Student: What is the target, and where does the antibody sit on it?

Tutor: It is the chloroplast NifU-like protein 2 of Theileria orientalis, or possibly one domain of it. The site is mostly helical and mixes hydrophobic side chains with polar and charged ones.

Student: The target sequence is: MELNEKNVEGVFDLIRPQLSSDGGGINLCKIVDNEIFVKFTGSCIGCPYRSTTLKEAIENNLTKFLKSPNGRPICVKVLESDN

The starting antibody Fv is: VH: DVQLQESGPSLVKPSQTLSLTCSVTGDSVRRRAWSWIRKFPGNRLEYMGYVFSNGVPIYNPSLKSRISITRDTSKNQYYLDLNSVTTEDTATYYCANSQLQYWGQGTLVTVSA VL: DIVLTQSPATLSVTPGNSVSLSCRASQSVKSSLHWYQQKSHESPRLLIKFASTLHSGIPSRFSGSGSGTDFTLSINSVETEDFGMYFCQQNYGVPETFGGGTKLEIK

The predicted pose of the binder on its target:
């Protein structure tokens, strides 16, 4: 699939049920080339023990289904919550 | 509570299309990814594919052009079509969410002349 | 395809004893390995997600461990309701695949 917001949101279908069962969520903020900027919501905010494993799981799912526009690996950047 | 229910024929002839419906309650077909799994005689499970909330399907390559997974979001249902079946497609077919947390009861489909 | 090899194929146990079931992947799936139970005439039931996280509502006698290629499901003090089939499943690669299963039966 092409790397765009619609397709990224589709891939998040594979992630969100797990996050929701823990009271958490994820928002897509923006896409810049191979970089996907996200914010965690709810109980996932500031969870240090899970943030690396979750980031890797998201990157793996994105890489499985989406084509990088510049040949570089798709990378997730976690933004701090702004409110 | 999320509940899934398979429906469709229990007997299909070789070369025909196997068509199944999954009815979902307690969650929205439009908002999630939904999947089909089958279990062959002898307890072998196969993940057949799923359809994302954006309508894009992802299929197991072993099923290639034989499989189609579609949705009717107004009925809160999604569907499996498997073309050109053979006796090797005899299995119990399950619908489930993509994370396999919620499963339907399963429906046995026999492919026989 | 990522092949998941479960062993043993059948495991006989007296209720009250503890058991461990093995799942080995043909390549690393990191922690994207999940465990399911299926009893006769029932649908599969998720037990453990992401190698070691107990799914909501599953008794604490079930636990999972491992990462990469070698994974273990442990049942502490097996109860009569635990007999049935156990499957591992990976969603790291495409297609998602299941192991061949381990039948847990009464000794």
């Amino acid at each position: 699939m092409e790397l765009n917001e619609k397709n990224v949101e589709g891939v998040f279908d594979l992630i969100r049920p797990q996050l929701s069962s823990d009271g958490g969520g994820i928002n897509l903020c923006k896409i810049v080339d191979n970089e996907i900027f996200v914010k965690f919501t709810g109980s996932c905010i500031g969870c240090p023990y899970r943030s690396t494993t979750l980031k890797e799981a998201i990157e793996n799912n994105l890489t499985k289904f989406l084509k990088s526009p510049n040949g570089r690996p798709i990378c997730v950047k976690v933004l701090e919550s702004d409110n | 509570d999320v509940q899934l229910q398979e429906s469709g024929p229990s007997l299909v002839k070789p070369s025909q299309t196997l068509s199944l419906t999954c009815s979902v309650t307690g969650d929205s077909v439009r908002r999630r990814a939904w999947s089909w799994i089958r279990k062959f005689p002898g307890n072998r499970l196969e993940y057949m594919g799923y359809v994302f909330s954006n309508g894009v399907p992802i299929y197991n390559p072993s099923l290639k052009s034989r499989i189609s997974i579609t949705r009717d979001t107004s009925k809160n249902q999604y569907y499996l079509d498997l073309n050109s079946v053979t006796t090797e497609d005899t299995a119990t077919y399950y619908c489930a969410n993509s994370q396999l947390q919620y499963w339907g009861q399963g429906t046995l489909v026999t492919v026989s002349a | 395809d990522i092949v998941l090899t479960q062993s043993p194929a059948t495991l006989s146990v007296t209720p009250g004893n503890s058991v461990s079931l093995s799942c080995r992947a043909s390549q690393s799936v990191k922690s994207s390995l999940h465990w399911y139970q299926q009893k006769s005439h029932e649908s599969p039931r998720l037990l453990i997600k992401f190698a070691s996280t107990l799914h909501s509502g599953i008794p604490s006698r079930f636990s999972g461990s491992g990462s990469g290629t070698d994974f273990t499901l442990s049942i502490n003090s097996v109860e009569t309701e635990d007999f049935g089939m156990y499957f591992c499943q990976q969603n790291y690669g495409v297609p998602e695949t299941f192991g061949g299963g381990t039948k847990l039966e009464i000794k």

How should I read the results?

Tutor: Every structure and outcome here is predicted, not measured. Numbering is sequential along each chain. Antibody residues are marked heavy or light, and unmarked residues are the target's.

Student: What do light N91->S, Y92->L and E96->D do in CDR-L3?

Tutor: They are predicted to improve binding greatly. Light E96 has no lasting contact, whereas the shorter light D96 forms a salt bridge with K64. Light S91 keeps a backbone hydrogen bond to K64. Light L92 still rests against N60 but loses its backbone hydrogen bond there, while light K30 gains a bond to N60. The charge pair is a plausible cause, though no edit is isolated. All three are carried forward.

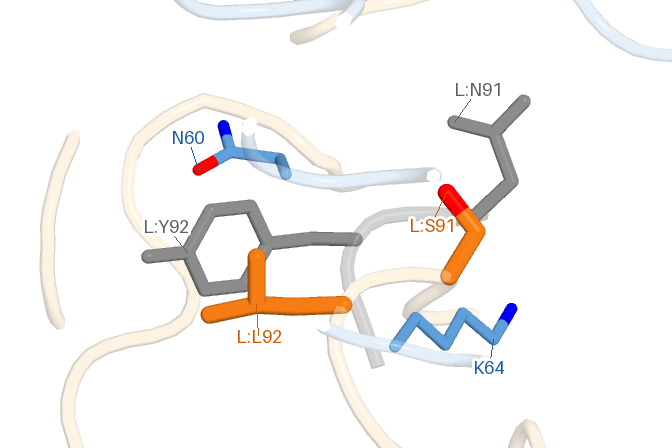
Light Y92->L and N91->S beside N60 and K64, with old side chains gray, new ones orange and target residues blue. Only one of the repeated predictions is pictured each time, with dashes for its possible hydrogen bonds; a bond that most other predictions lack is treated as absent in the text.

Student: Add heavy P57->T and Q99->M to that design?

Tutor: This variant is predicted to boost binding. In CDR-H3, heavy M99 gives up glutamine's hydrogen bond to the D13 backbone but stays against L14, a suitable partner for a nonpolar side chain. Heavy A33 shifts from D13 to L14, and heavy R32 meets P17. Heavy 57 has no steady contact either way, though it could affect loop shape. This becomes the best design so far, the base for what follows.

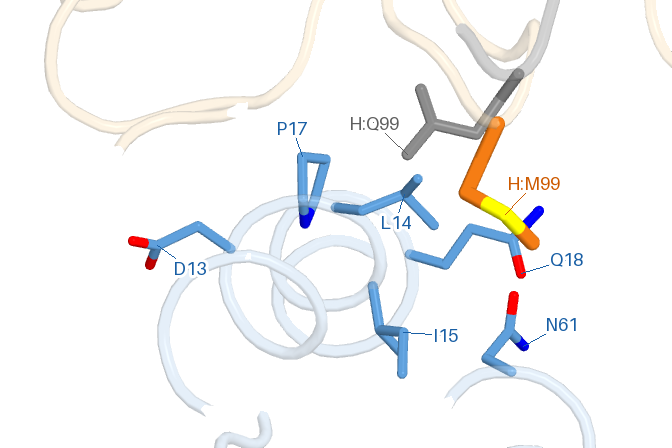
Heavy Q99->M with D13, L14, P17 and Q18.

Student: What about heavy N54->Q and Q101->H?

Tutor: Predicted binding is essentially unchanged, so neither is kept. Heavy Q54 retains the hydrogen bond to N7 but loses that to the K6 backbone. Heavy H101 only grazes Q18, dropping glutamine's bonds to the Q18 backbone and S21, and light K49 loses its salt bridge with D22. These bonds may be dispensable, or offset by new contacts with M1 and I15.

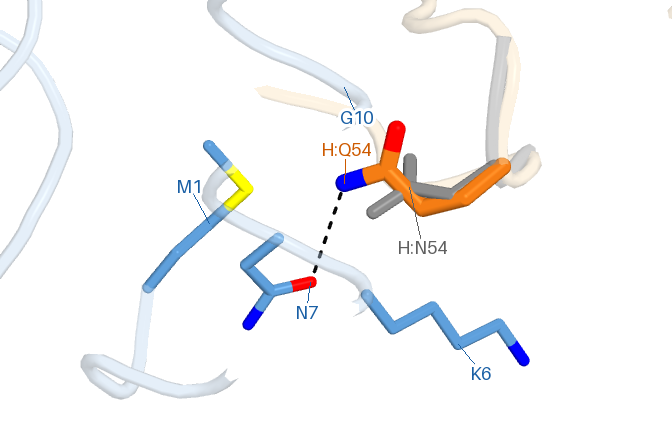
Heavy N54->Q near K6 and N7.

Student: And heavy Y102->F with light S91->G?

Tutor: The calculation shows no real preference, and the design stays as it is. Heavy 102 makes no stable contact as either residue. Light 91 bonds to K64 through its backbone, which glycine can also do.

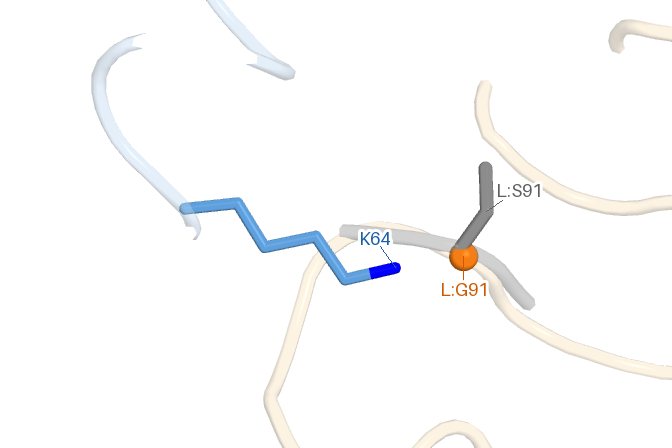
Light S91->G beside K64.

Student: How do heavy F52->V, heavy N97->K and light K49->P fare?

Tutor: They are strongly disfavored by the calculation, which finds no reliable complex. In CDR-H2, heavy F52 normally covers M1, V11, L14 and F65, a hydrophobic patch that valine is probably too small to span. Proline removes the framework lysine that pairs with D22, and heavy N97 only brushes P17. The blame cannot be divided.

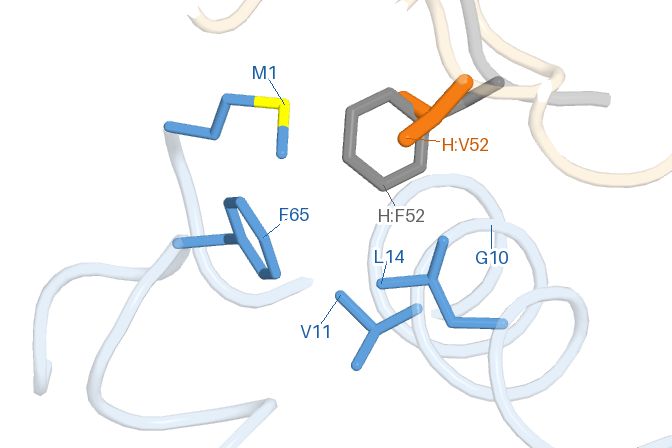
Heavy F52->V facing M1, V11, L14 and F65.

Student: Suppose we take heavy N54->D and N97->T.

Tutor: Predicted binding diminishes sharply. Heavy D54 stays against K6, but forms no salt bridge and loses the hydrogen bonds to N7 and the K6 backbone. Unlike an amide, its carboxylate cannot donate a hydrogen bond, which may matter here. Heavy T97 loses the faint touch on P17, and heavy Q101 lets go of Q18's backbone and S21.

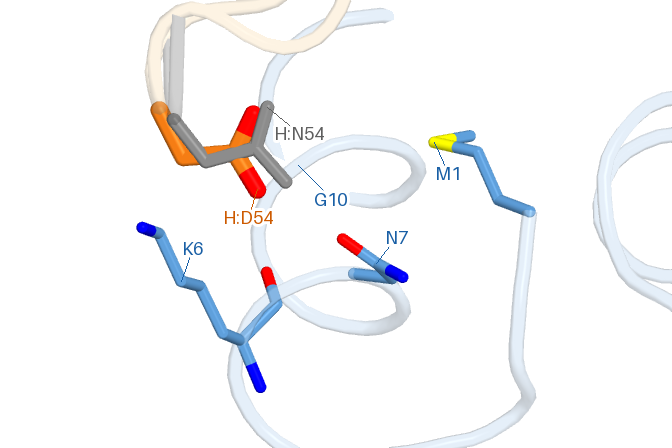
Heavy N54->D near K6 and N7.

Student: What happens with heavy F52->L, heavy Q101->S and light D96->Y?

Tutor: The calculation heavily disfavors them and cannot place the antibody confidently. Leucine lacks the flat ring that covers the hydrophobic patch, serine has less reach toward Q18 and S21, and tyrosine cannot form the salt bridge with K64. Any of these could contribute.

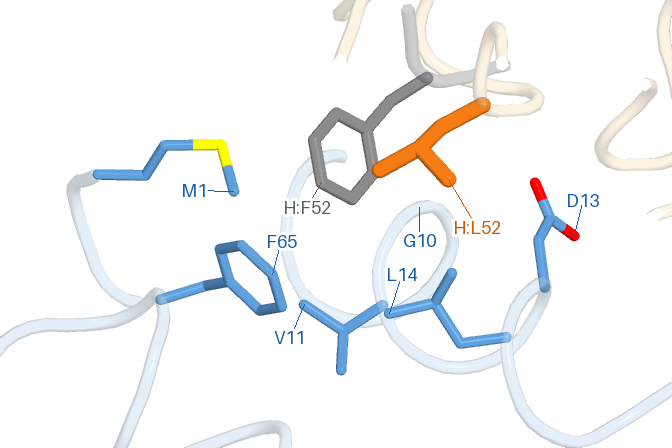
Heavy F52->L facing M1, V11, L14 and F65.

Student: Consider heavy Y50->Q, heavy S53->I and light L92->Y.

Tutor: These are predicted to impair binding severely, leaving no trustworthy structure. Glutamine removes the aromatic ring lying against F65. Isoleucine puts a branched hydrocarbon where the serine hydroxyl bonds to D13, probably a poor match for that acid. Light Y92 restores the starting residue beside N60.

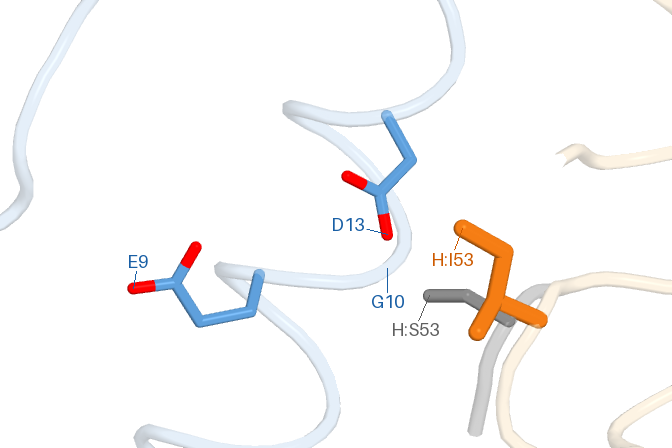
Heavy S53->I near E9, G10 and D13.

Student: And heavy Y50->L, heavy F52->N and light D96->E?

Tutor: A large drop in binding is predicted. Heavy L50 still meets F65, but the small, polar heavy N52 merely skims M1 and L14, likely leaving the patch poorly covered. Light E96 keeps the K64 salt bridge, yet light V94 loses F65, and heavy N54 loses its bond to N7.

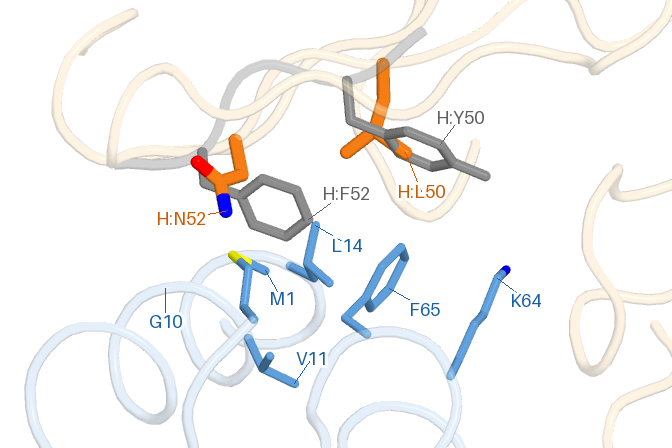
Heavy F52->N and Y50->L with M1, L14, K64 and F65.

Student: What of heavy R31->K, heavy N54->R and light L92->G?

Tutor: They are predicted to diminish binding. Heavy R54 trades its hydrogen bonds for a positive charge close to K6, which should repel it. Light G92 gives up the contact with N60, where light S32 replaces light K30 as the hydrogen-bond partner. Heavy 31, in CDR-H1, is marginal to D13 either way.

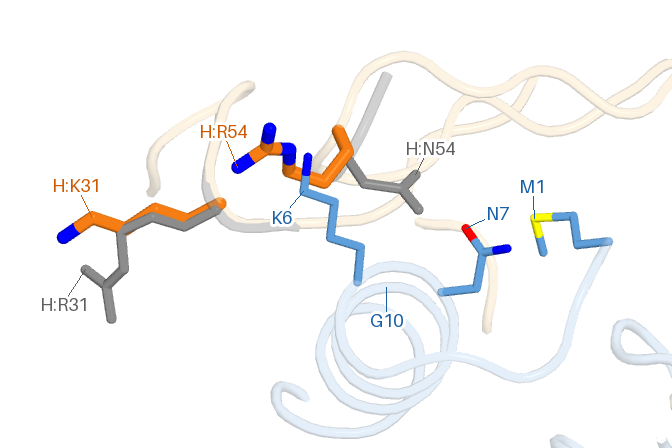
Heavy N54->R and R31->K, with K6 and N7 among the residues drawn.

Student: How about heavy R31->H and light V94->K?

Tutor: The pair is strongly disfavored by the calculation. Heavy H31 still only grazes D13, and light K94 contacts K64 and F65 as valine does, so the contacts don't explain the drop. A positive charge may sit badly between a lysine and an aromatic ring.

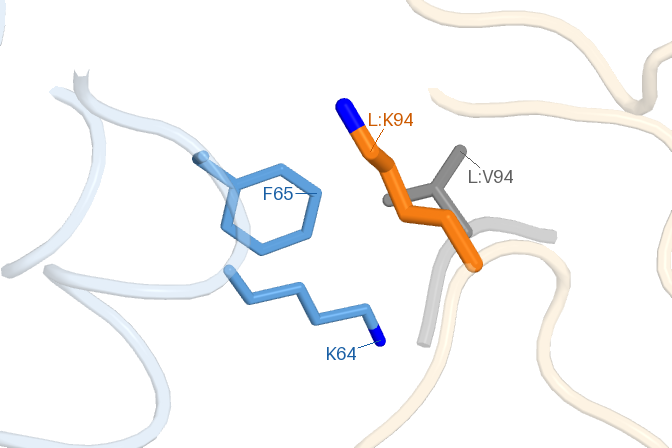
Light V94->K beside K64 and F65.

Student: Take light S32->G with light D96->E.

Tutor: Binding is predicted to weaken greatly. Light G32 loses a slight CDR-L1 contact with N60, and heavy Q101 loses its bond to S21. Light E96 holds the salt bridge and presses against K64, but light V94 again loses F65. Glutamate's extra length may displace the loop.

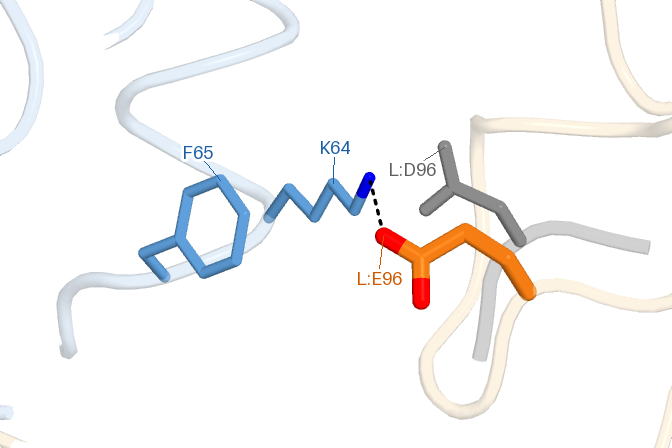
Light D96->E near K64 and F65.

Student: What do heavy S98->F and light K30->Y give?

Tutor: They are predicted to impair binding badly, with no dependable arrangement found. Heavy S98 already lies against L14, so a ring may not fit there. Tyrosine also replaces the flexible lysine that bonds to N60.

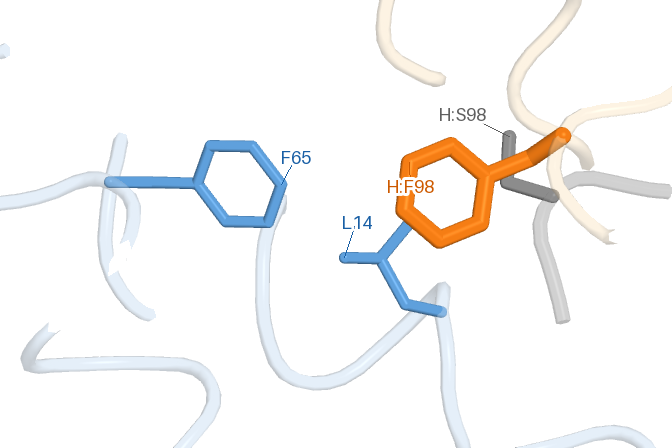
Heavy S98->F near L14 and F65.

Student: And heavy F52->W, heavy Q101->T and light S91->A?

Tutor: The calculation disfavors this variant by a wide margin. Heavy W52 covers the same patch plus G10, but heavy N54 loses its K6 packing and N7 bond, and heavy A33 leaves L14. The larger ring may push its neighbours away. Heavy T101 loses Q18 and S21, while light A91 keeps the backbone bond to K64.

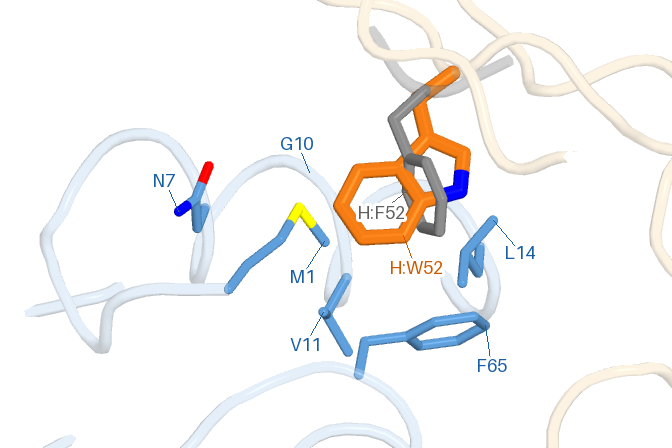
Heavy F52->W with M1, G10, V11, L14 and F65.

Student: What about light H55->Q, L92->Y and D96->E?

Tutor: Together they are predicted to diminish binding greatly. Light Q55, in CDR-L2, loses a faint contact with S21. Light Y92 still lies against N60, but light K30 no longer bonds there. Light E96 pairs with K64, and light V94 parts from F65, as in the other glutamate variants. That suggests length matters as well as charge.

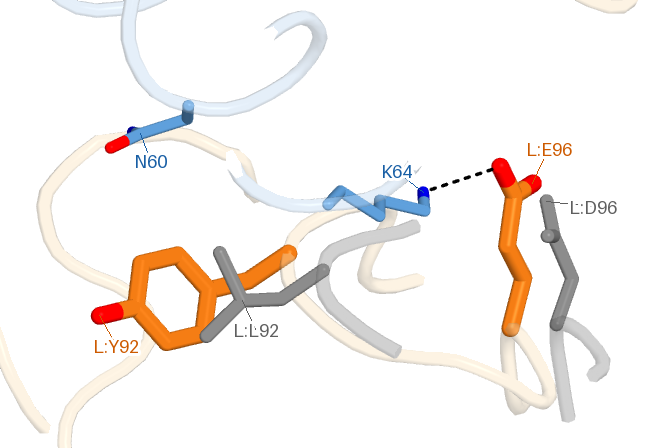
Light L92->Y and D96->E beside N60 and K64.

Student: How do heavy F52->Y and I58->Y turn out?

Tutor: They are heavily disfavored, and the modelled complex is too uncertain to show contacts. The first adds a hydroxyl to the ring covering the hydrophobic patch, and the second enlarges a side chain already against F65. Crowding or a buried polar group might be responsible.

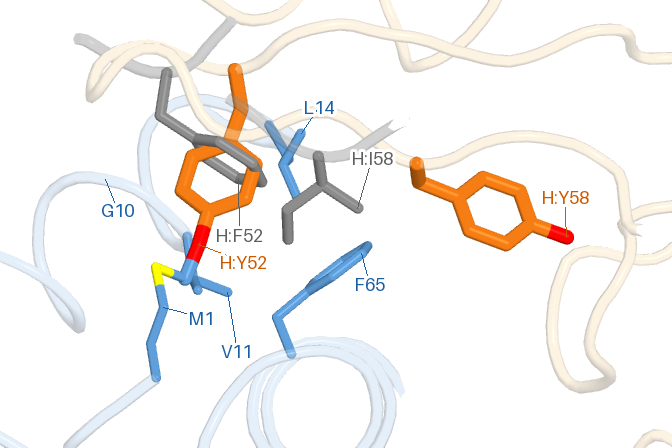
Heavy F52->Y and I58->Y with M1, V11, L14 and F65.

Student: And heavy M99->Q, light S32->N and light V94->I?

Tutor: Predicted binding falls steeply. Heavy Q99 hydrogen-bonds to the D13 and L14 backbones, but heavy A33 moves from L14 back to D13 and heavy R32 leaves P17, undoing the earlier shift. Light N32 and I94 keep their predecessors' contacts. This hints that nonpolar packing suits heavy 99 better than hydrogen bonding, though the edit never appears alone.

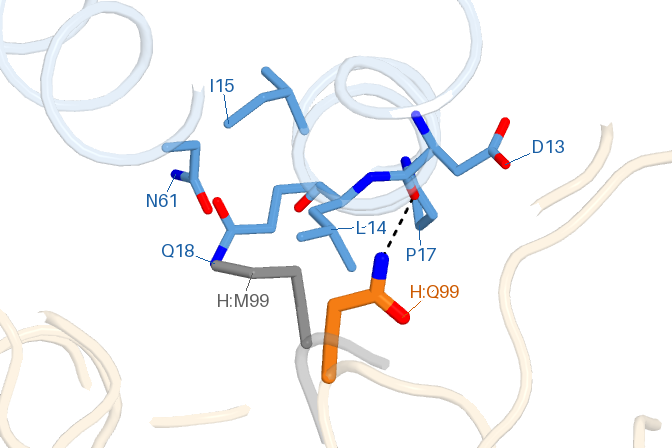
Heavy M99->Q with D13, L14, P17 and Q18.

Student: Which design is best overall?

Tutor: The one with light N91->S, Y92->L and E96->D plus heavy P57->T and Q99->M. It is predicted to bind far better than the start, with a confidently modelled interface.

Its sequence is: VH: DVQLQESGPSLVKPSQTLSLTCSVTGDSVRRRAWSWIRKFPGNRLEYMGYVFSNGVTIYNPSLKSRISITRDTSKNQYYLDLNSVTTEDTATYYCANSMLQYWGQGTLVTVSA VL: DIVLTQSPATLSVTPGNSVSLSCRASQSVKSSLHWYQQKSHESPRLLIKFASTLHSGIPSRFSGSGSGTDFTLSINSVETEDFGMYFCQQSLGVPDTFGGGTKLEIK

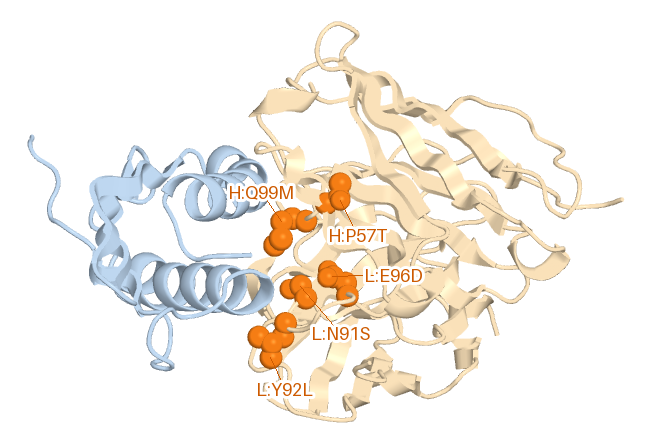
The final complex, with the target pale blue, the antibody pale orange and side chains that differ from the start as orange spheres.

Student: So what does this target want from a binder?

Tutor: The predictions favor hydrophobic cover over M1, V11, L14 and F65: phenylalanine at heavy 52, supported by heavy Y50, I58 and M99 and light V94. Around that, they favor a short acid at light 96 for K64, a small hydroxyl at heavy 53 for D13, and a neutral amide at heavy 54 for N7. Light L92 and K30 attend to N60, while light 91 works through its backbone and tolerates glycine.

They disfavor variants that resize heavy 52 or make it polar, charge heavy 54 or light 94, lengthen light 96, or add bulk at heavy 53, 58 or 98. Since the edits come in groups, each single-position preference remains an inference.